# A minibinder against a bacterial cell wall hydrolase

The binder covers a loop-rich surface of a bacterial cell wall hydrolase, where exposed aromatic side chains flank stretches of backbone available for hydrogen bonding. The 71-residue helical minibinder meets it with its first helix, the loop that follows, its second helix and the region around the end of its third.

Target sequence: MKMKDKDILARTLWGEARGEGRAGMEAVAAVIMNRYNASAWYSGPTIAAVARKKYQFSCWNPKDPNYDKLLSVDETDPLFALALEIADNAIAGKLADPTDGATHYFASYIAAPDWSYGAQQTAKIGKHLFYKGVA

Starting binder: MKTPREKLEDYYQQMGHGPGNQPAVFEMAAAARKVLENPNATDEDVRAALRRVYQFIRETLGWPTDEDEEQ

The predicted pose of the binder on its target:
């Protein structure tokens, strides 16, 4: 159901990138939409399934320090209200992709993950480095 | 009927290819890869690596594992 997709997508944007503001949350939304539209193991039958796929977006890990906040946040939080707007735009096909087709990202201050070797960095938005062509 | 090696490969792919700020997950994935790529790794080395992955998934991430779901 599209309302479930909007809610889950917005929570994922808020959990992953609320500290990066609109630009960061739009970039994560683009990554999730790119994954949803791909024919790859990390895709899924709905946007919500892609966003909640185990081990992909850590905000959904039950032991993540922010998990309870993730479940309880609502539109009275201005960043969650913004996440809902971005999620609507992404689902409606109105969000321009600022990541040039990225399906992966990591924060620039952590050690580069194995998957980044041989992949193409396509953008840096906030503190996140975005990649496509992951094997 | 997946073998322990096949299970470890599946977890490596899933955990090692997530986005975001997951340094502990990426470290566990890298440790799994070292065992998978070691031509001298024994069956027990593979099973031990898989047990470490299961413990991490349960205790650090909070998810059930294949082992839990087989009960």

Every structure and effect on binding here is computed from a predicted interface, and none is measured. Each variant is made from, and compared with, the reference, meaning the best design so far. Mutations are always in the binder, and target residues are identified as such.

## Pro19 to Gln

For the Pro19 to Gln variant, we'd expect stronger binding than the starting design's. In the loop after the first helix, proline rests against target Arg35, Gln56, Phe57 and Tyr105. Glutamine keeps these contacts, adds target His104, and hydrogen bonds to the backbone of target Gln56 and Tyr105. Its hydrogen-bond donors, which proline lacks, plausibly explain the gain. Binder Gly20 also gains a backbone bond to target Ala107, and binder Tyr12 a bond to target Asp114. This variant becomes the reference.

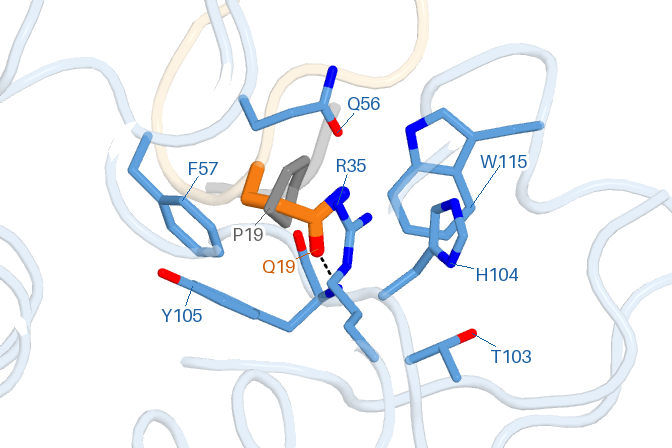
Pro19 to Gln, with the old side chain gray, the new one orange, and target residues including Gln56, His104 and Tyr105 blue. Here and below, any dashes link polar atoms that lie close in one sampled model; the text follows the consensus of the predictions, so the two can differ.

## Gly18 to Ala and Trp63 to Tyr

Predicted affinity after Gly18 to Ala and Trp63 to Tyr is reduced. Both are loop positions. Ala18 gains a backbone hydrogen bond to target Trp115, while Tyr63 keeps tryptophan's contacts with target Lys54, Tyr55, Asn61 and Pro62 and adds a bond to target Trp60. Binder Tyr12 loses its bond to target Asp114, but the contacts do not clearly explain the decline.

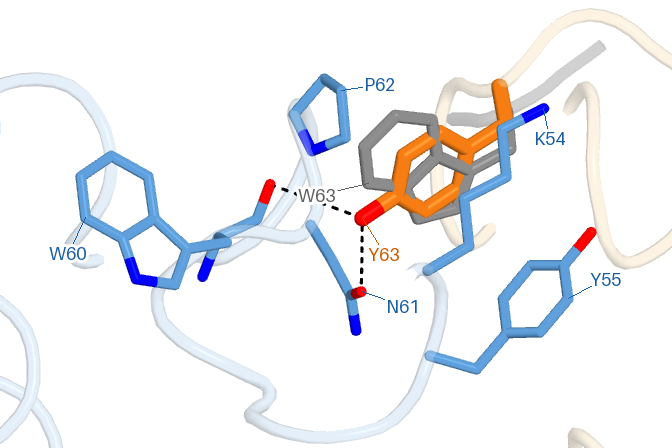
Trp63 to Tyr beside target Lys54, Tyr55, Trp60, Asn61 and Pro62.

## His17 to Arg

His17 to Arg is predicted to impair binding severely. At the end of the first helix, histidine touches target Trp41, His104 and Trp115 and hydrogen bonds to that histidine. Arginine packs against only the first of these, though it bonds to target His104 and Ala135. A compact ring seems to suit these aromatic neighbors better than a long, charged chain.

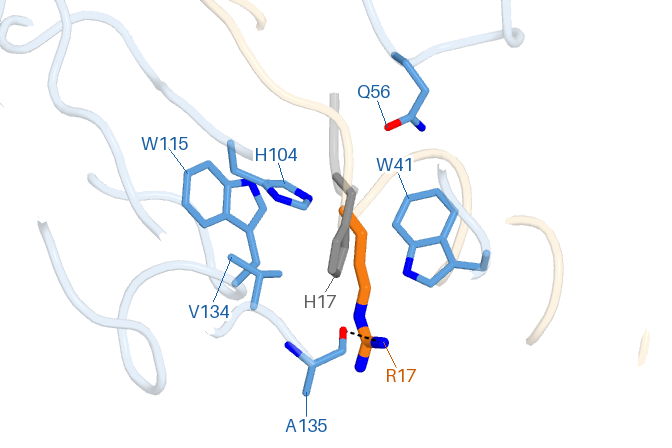
His17 to Arg with target Trp41, His104, Trp115 and Ala135.

## His17 to Tyr and Gly20 to Tyr

With His17 to Tyr and Gly20 to Tyr, modelled recognition of the target is far poorer than in the reference. Tyr17 still touches both target tryptophans but loses target His104. In the loop, Tyr20 gives up glycine's backbone bonds to target Tyr105 and Ala107 and lies against target Tyr55 and Ser58. Either loss could be responsible.

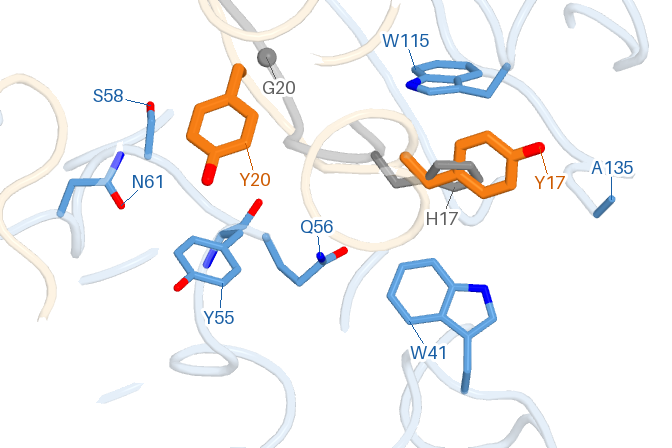
His17 to Tyr and Gly20 to Tyr among target Trp41, Tyr55, Ser58 and Trp115.

## Phe26 to Arg and Ile57 to Trp

Versus the reference, Phe26 to Arg with Ile57 to Trp is expected to bind far worse. Phe26, in the second helix, covers target Phe106, Ile110 and Pro113, and Ile57, in the third, meets target Tyr55. The variant cannot be placed reliably, so its contacts are unknown. Charge on a nonpolar patch and excess bulk are both possible causes.

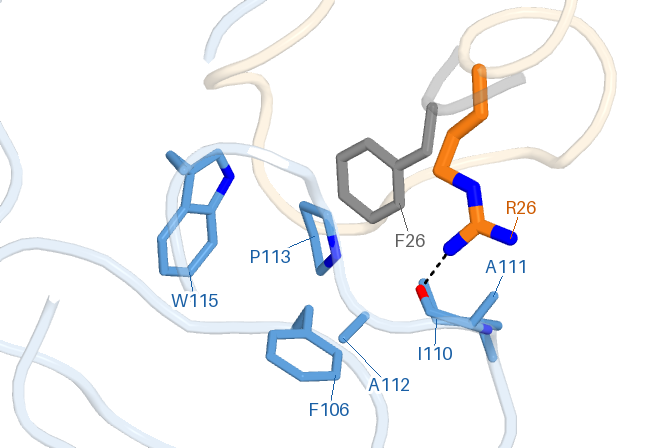
Phe26 to Arg with target Phe106, Ile110 and Pro113.

## Asn21 to Leu

For the Asn21 to Leu variant, we'd expect much weaker binding than the reference's. This loop asparagine touches target Ala107 and Tyr109 and hydrogen bonds to the latter. Leucine is similar in size but has no polar group, which suggests the bond matters, although no dependable arrangement of the complex emerges to confirm it.

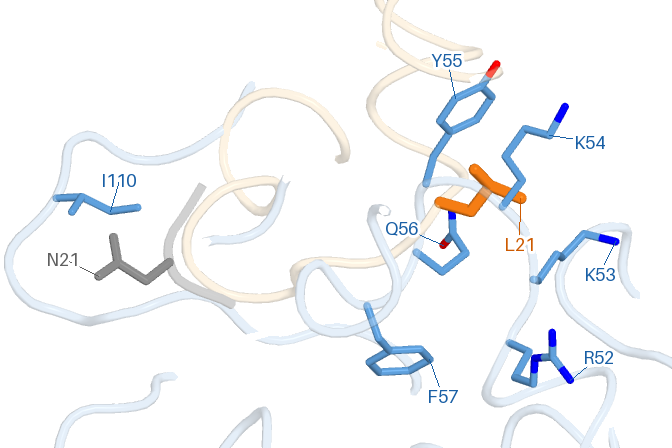
Asn21 to Leu, overlaid on the earlier design's pose, with target residues including Tyr55, Gln56 and Ile110.

## Arg33 to Leu and Pro64 to Ile

Computed affinity after Arg33 to Leu and Pro64 to Ile is sharply reduced. Arg33, in the second helix, forms a salt bridge with target Asp114, whereas the loop residue Pro64 only grazes target Lys54 and Tyr55. Leucine cannot pair with that charge, and removing proline may loosen the loop. The variant's placement is too uncertain to show its contacts.

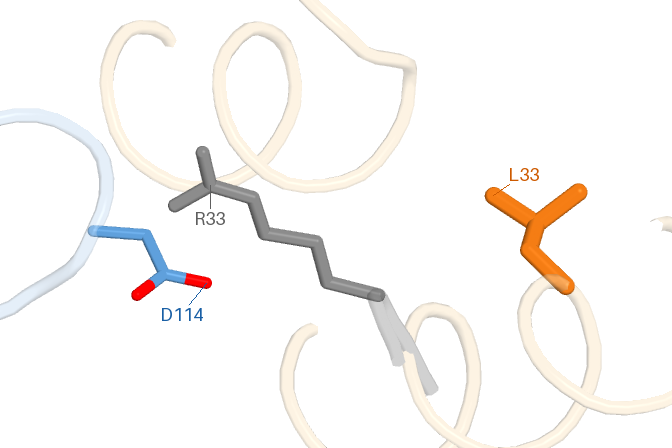
Arg33 to Leu, overlaid on the earlier design's pose, with target Asp114.

## Phe26 to Ile and Glu59 to Ile

Phe26 to Ile with Glu59 to Ile probably weakens binding greatly, according to the prediction. Ile26 keeps target Ile110 and Pro113 but no longer reaches target Phe106. In the third helix, position 59 loses its backbone bond to target Lys63. Binder Gly20 also loses both backbone bonds, so the disturbance appears to spread to the loop.

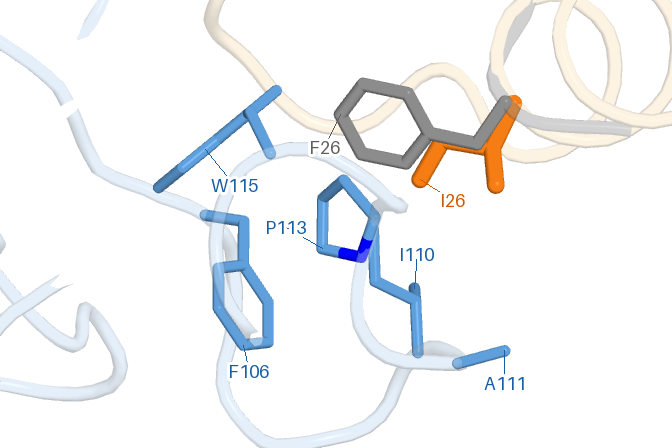
Phe26 to Ile beside target Phe106, Ile110 and Pro113.

## Tyr12 to His and Gln19 to Thr

In the Tyr12 to His and Gln19 to Thr variant, predicted recognition is much poorer than in the reference. His12, in the first helix, loses tyrosine's bond to target Asp114 and finds no steady partner. Thr19 still bonds to target Gln56, but loses target Arg35 and Phe57 and the bond to target Tyr105. Both replacements may be too short.

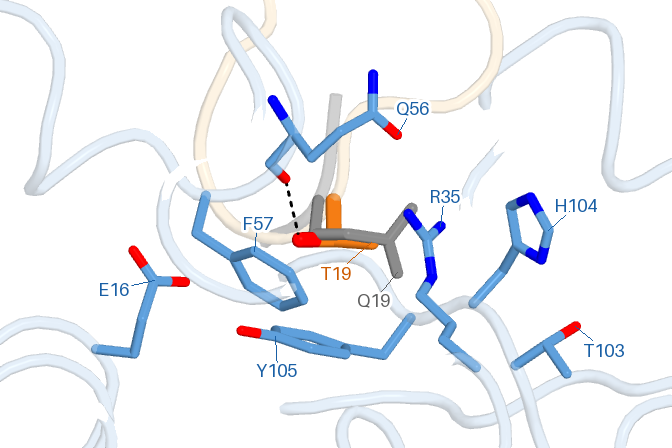
Gln19 to Thr with target Arg35, Gln56, Phe57 and Tyr105.

## Gly16 to Tyr and Gly18 to Tyr

Compared with the reference, Gly16 to Tyr with Gly18 to Tyr is modelled to bind far worse. These glycines, where the first helix turns into the loop, make little contact. Tyr16 gains target Trp115 and Tyr18 gains target Ser58, but binder His17 loses target Trp115 and binder Met15 loses target Tyr55. The added rings seem to displace existing contacts.

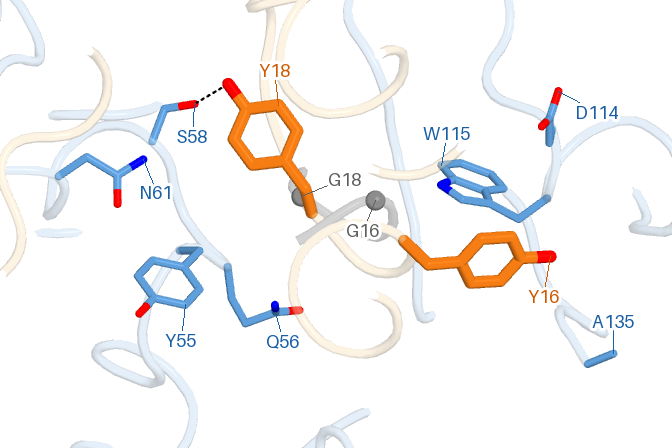
Gly16 to Tyr and Gly18 to Tyr with target Tyr55, Ser58 and Trp115.

## Gly20 to Phe and Phe26 to Leu

For Gly20 to Phe with Phe26 to Leu, we'd expect weaker binding than the reference's. Phe20 lies against target Tyr105, Phe106 and Trp115, but of glycine's two backbone bonds keeps only that to target Ala107. Leu26 loses target Phe106. Binder Gln19 stops packing against target Arg35, Gln56 and Phe57, suggesting that the new ring shifts the loop.

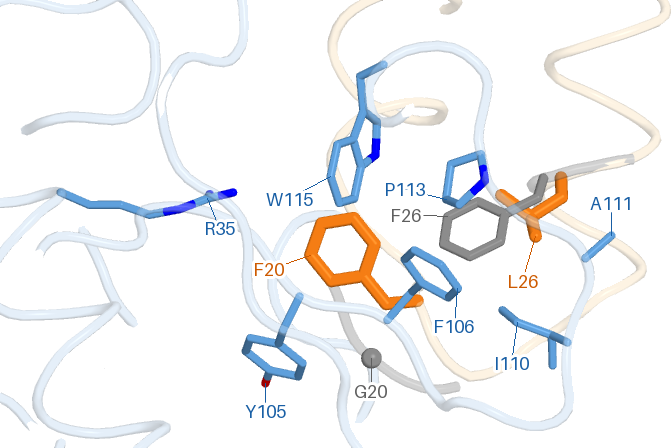
Gly20 to Phe and Phe26 to Leu with target Tyr105, Phe106, Ile110 and Trp115.

## His17 to Val and Pro23 to Phe

Predicted affinity after His17 to Val and Pro23 to Phe falls steeply. Valine cannot reproduce histidine's side-chain bond to target His104. Pro23 touches target Ile110 at the start of the second helix, where its rigidity may help shape the loop. With no trustworthy model of the bound variant, neither explanation can be singled out.

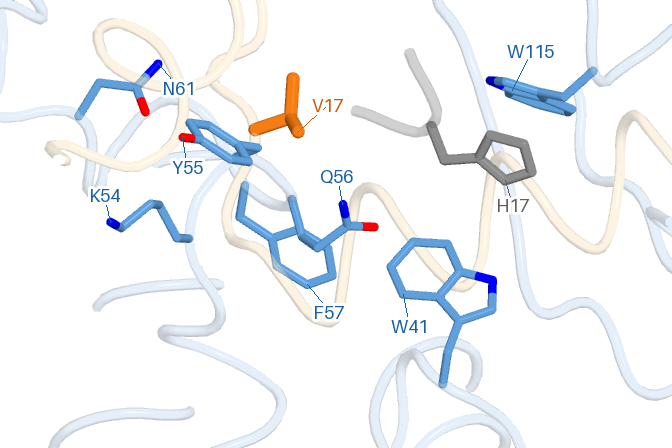
His17 to Val, overlaid on the earlier design's pose, with target Trp41, Tyr55 and Trp115.

## Gln14 to Tyr and Gly20 to Tyr

Gln14 to Tyr with Gly20 to Tyr is expected to impair binding badly. In the first helix, Tyr14 keeps target Trp41 and Gln56 but loses target Tyr55. Tyr20 again trades its backbone bonds to target Tyr105 and Ala107 for contacts around target Tyr55, and binder Asn21 loses target Tyr109. The repetition points to bulk at position 20 without isolating it.

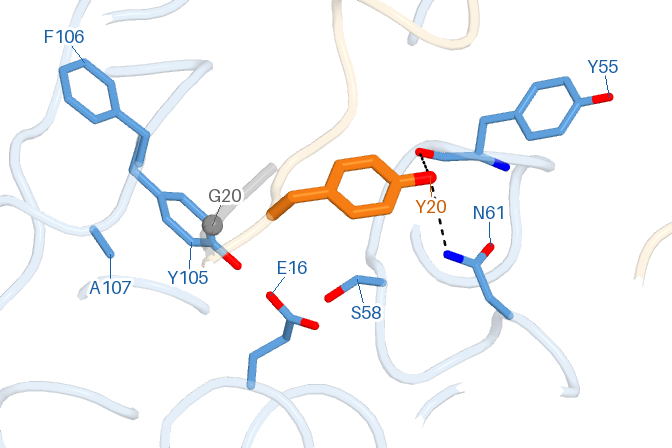
Gly20 to Tyr with target Tyr55, Ser58, Asn61, Tyr105 and Ala107.

## Gln13 to Ile and Thr60 to Glu

With Gln13 to Ile and Thr60 to Glu, computed recognition of the target improves over the reference. Position 13, in the first helix, touches target Trp41 before and after, and a nonpolar side chain may suit that ring better. Position 60, in the third helix, still only brushes target Lys63, though glutamate offers a complementary charge. The contacts do not settle which helps. Both mutations enter the reference.

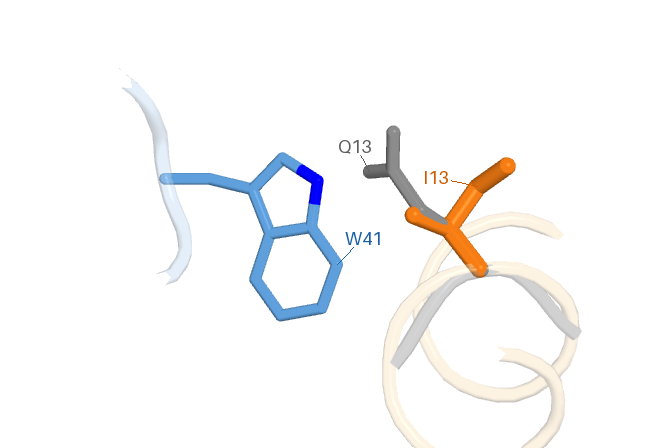
Gln13 to Ile beside target Trp41.

## Gln14 to Glu and Ile57 to Val

Versus this reference, Gln14 to Glu with Ile57 to Val is predicted to bind better. Glu14 keeps glutamine's contact with target Trp41 and its backbone bond to target Gln56, and the smaller Val57 still meets target Tyr55. These unchanged contacts leave the gain unexplained. Both mutations are carried forward.

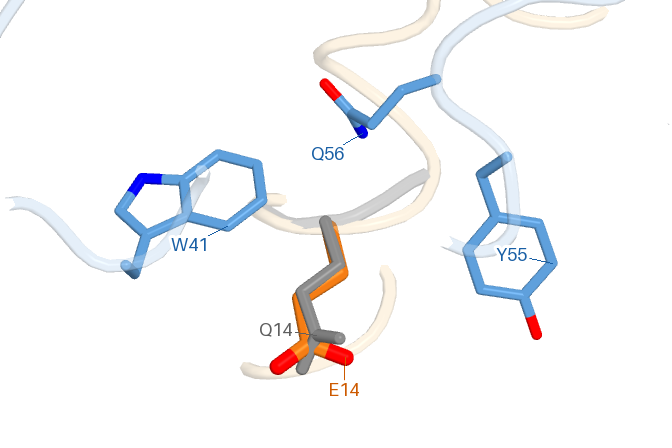
Gln14 to Glu with target Trp41, Tyr55 and Gln56.

## Gly20 to Lys and Leu61 to Met

For Gly20 to Lys with Leu61 to Met, we'd expect far weaker binding than the reference's. Lys20 reaches target Glu16 and His128 but abandons the backbone bonds to target Tyr105 and Ala107. Met61, in the third helix, preserves leucine's contacts with target Tyr55, Asn61 and Lys63, so the visible disruption centers on the loop, though either mutation may contribute.

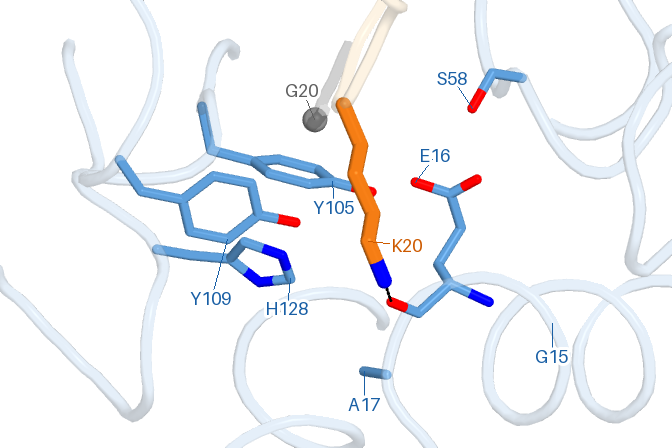
Gly20 to Lys with target Glu16, Ser58, Tyr105 and His128.

## Arg58 to Trp and Glu60 to Tyr

Modelled affinity after Arg58 to Trp and Glu60 to Tyr is greatly reduced. Both third-helix positions hardly reach target Lys63, before or after. Elsewhere, binder Tyr12 loses target Asp114 and binder Gly20 loses its bond to target Tyr105. Local contacts offer no explanation, and the effect may be indirect.

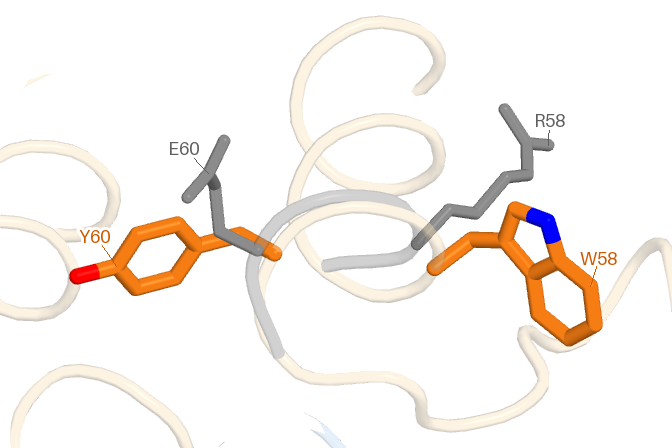
Arg58 to Trp and Glu60 to Tyr, with no target residue near enough to draw.

## Gln19 to Gly and Arg51 to Gln

Gln19 to Gly with Arg51 to Gln is predicted to weaken binding greatly. Gly19 retains just the backbone bond to target Gln56, losing all of glutamine's packing, and binder Gly20 loses its bond to target Ala107. Position 51 has no steady target contact in either form. The vacated space is a plausible cause, although the mutations are not separated.

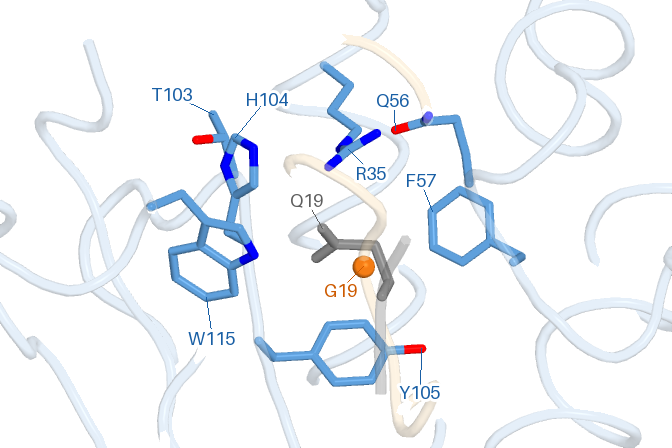
Gln19 to Gly with target Arg35, Gln56, Phe57, His104 and Tyr105.

## The resulting design

The best design carries Gln13 to Ile, Gln14 to Glu, Pro19 to Gln, Ile57 to Val and Thr60 to Glu. It is predicted to bind far better than the start, with a confidently modelled interface.

Final binder: MKTPREKLEDYYIEMGHGQGNQPAVFEMAAAARKVLENPNATDEDVRAALRRVYQFVREELGWPTDEDEEQ

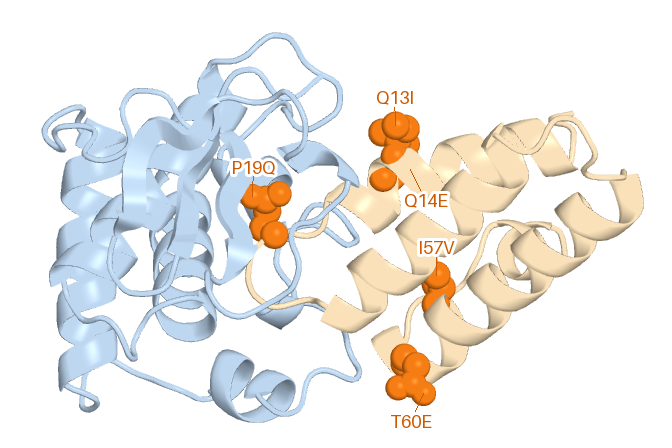
The whole final complex, with the target pale blue, the binder pale orange and side chains that differ from the start as orange spheres.

## What this target wants from a binder

The predictions favor a closely fitted, hydrogen-bonding segment at binder positions 17 to 21. Single mutations support histidine at 17 among the target's aromatic rings, glutamine at 19 reaching the target's backbone, and asparagine at 21 beside target Tyr109. Glycine appears best at 20, where it pairs with target Tyr105 and Ala107, although every replacement comes with a second mutation.

Around this segment, paired mutations suggest phenylalanine at 26 for the nonpolar patch at target Phe106, and Tyr12 and Arg33 for target Asp114. Binder Ile13 and Glu14 lie against target Trp41, while binder Tyr11, Met15, Val57, Leu61 and Trp63 surround target Tyr55 with largely nonpolar side chains.

The predictions argue against enlarging the glycines at 16, 18 and 20, shortening the side chains at 19 and 26, or placing aromatic rings at both 58 and 60. New contacts tend not to pay when they cost the loop its existing fit.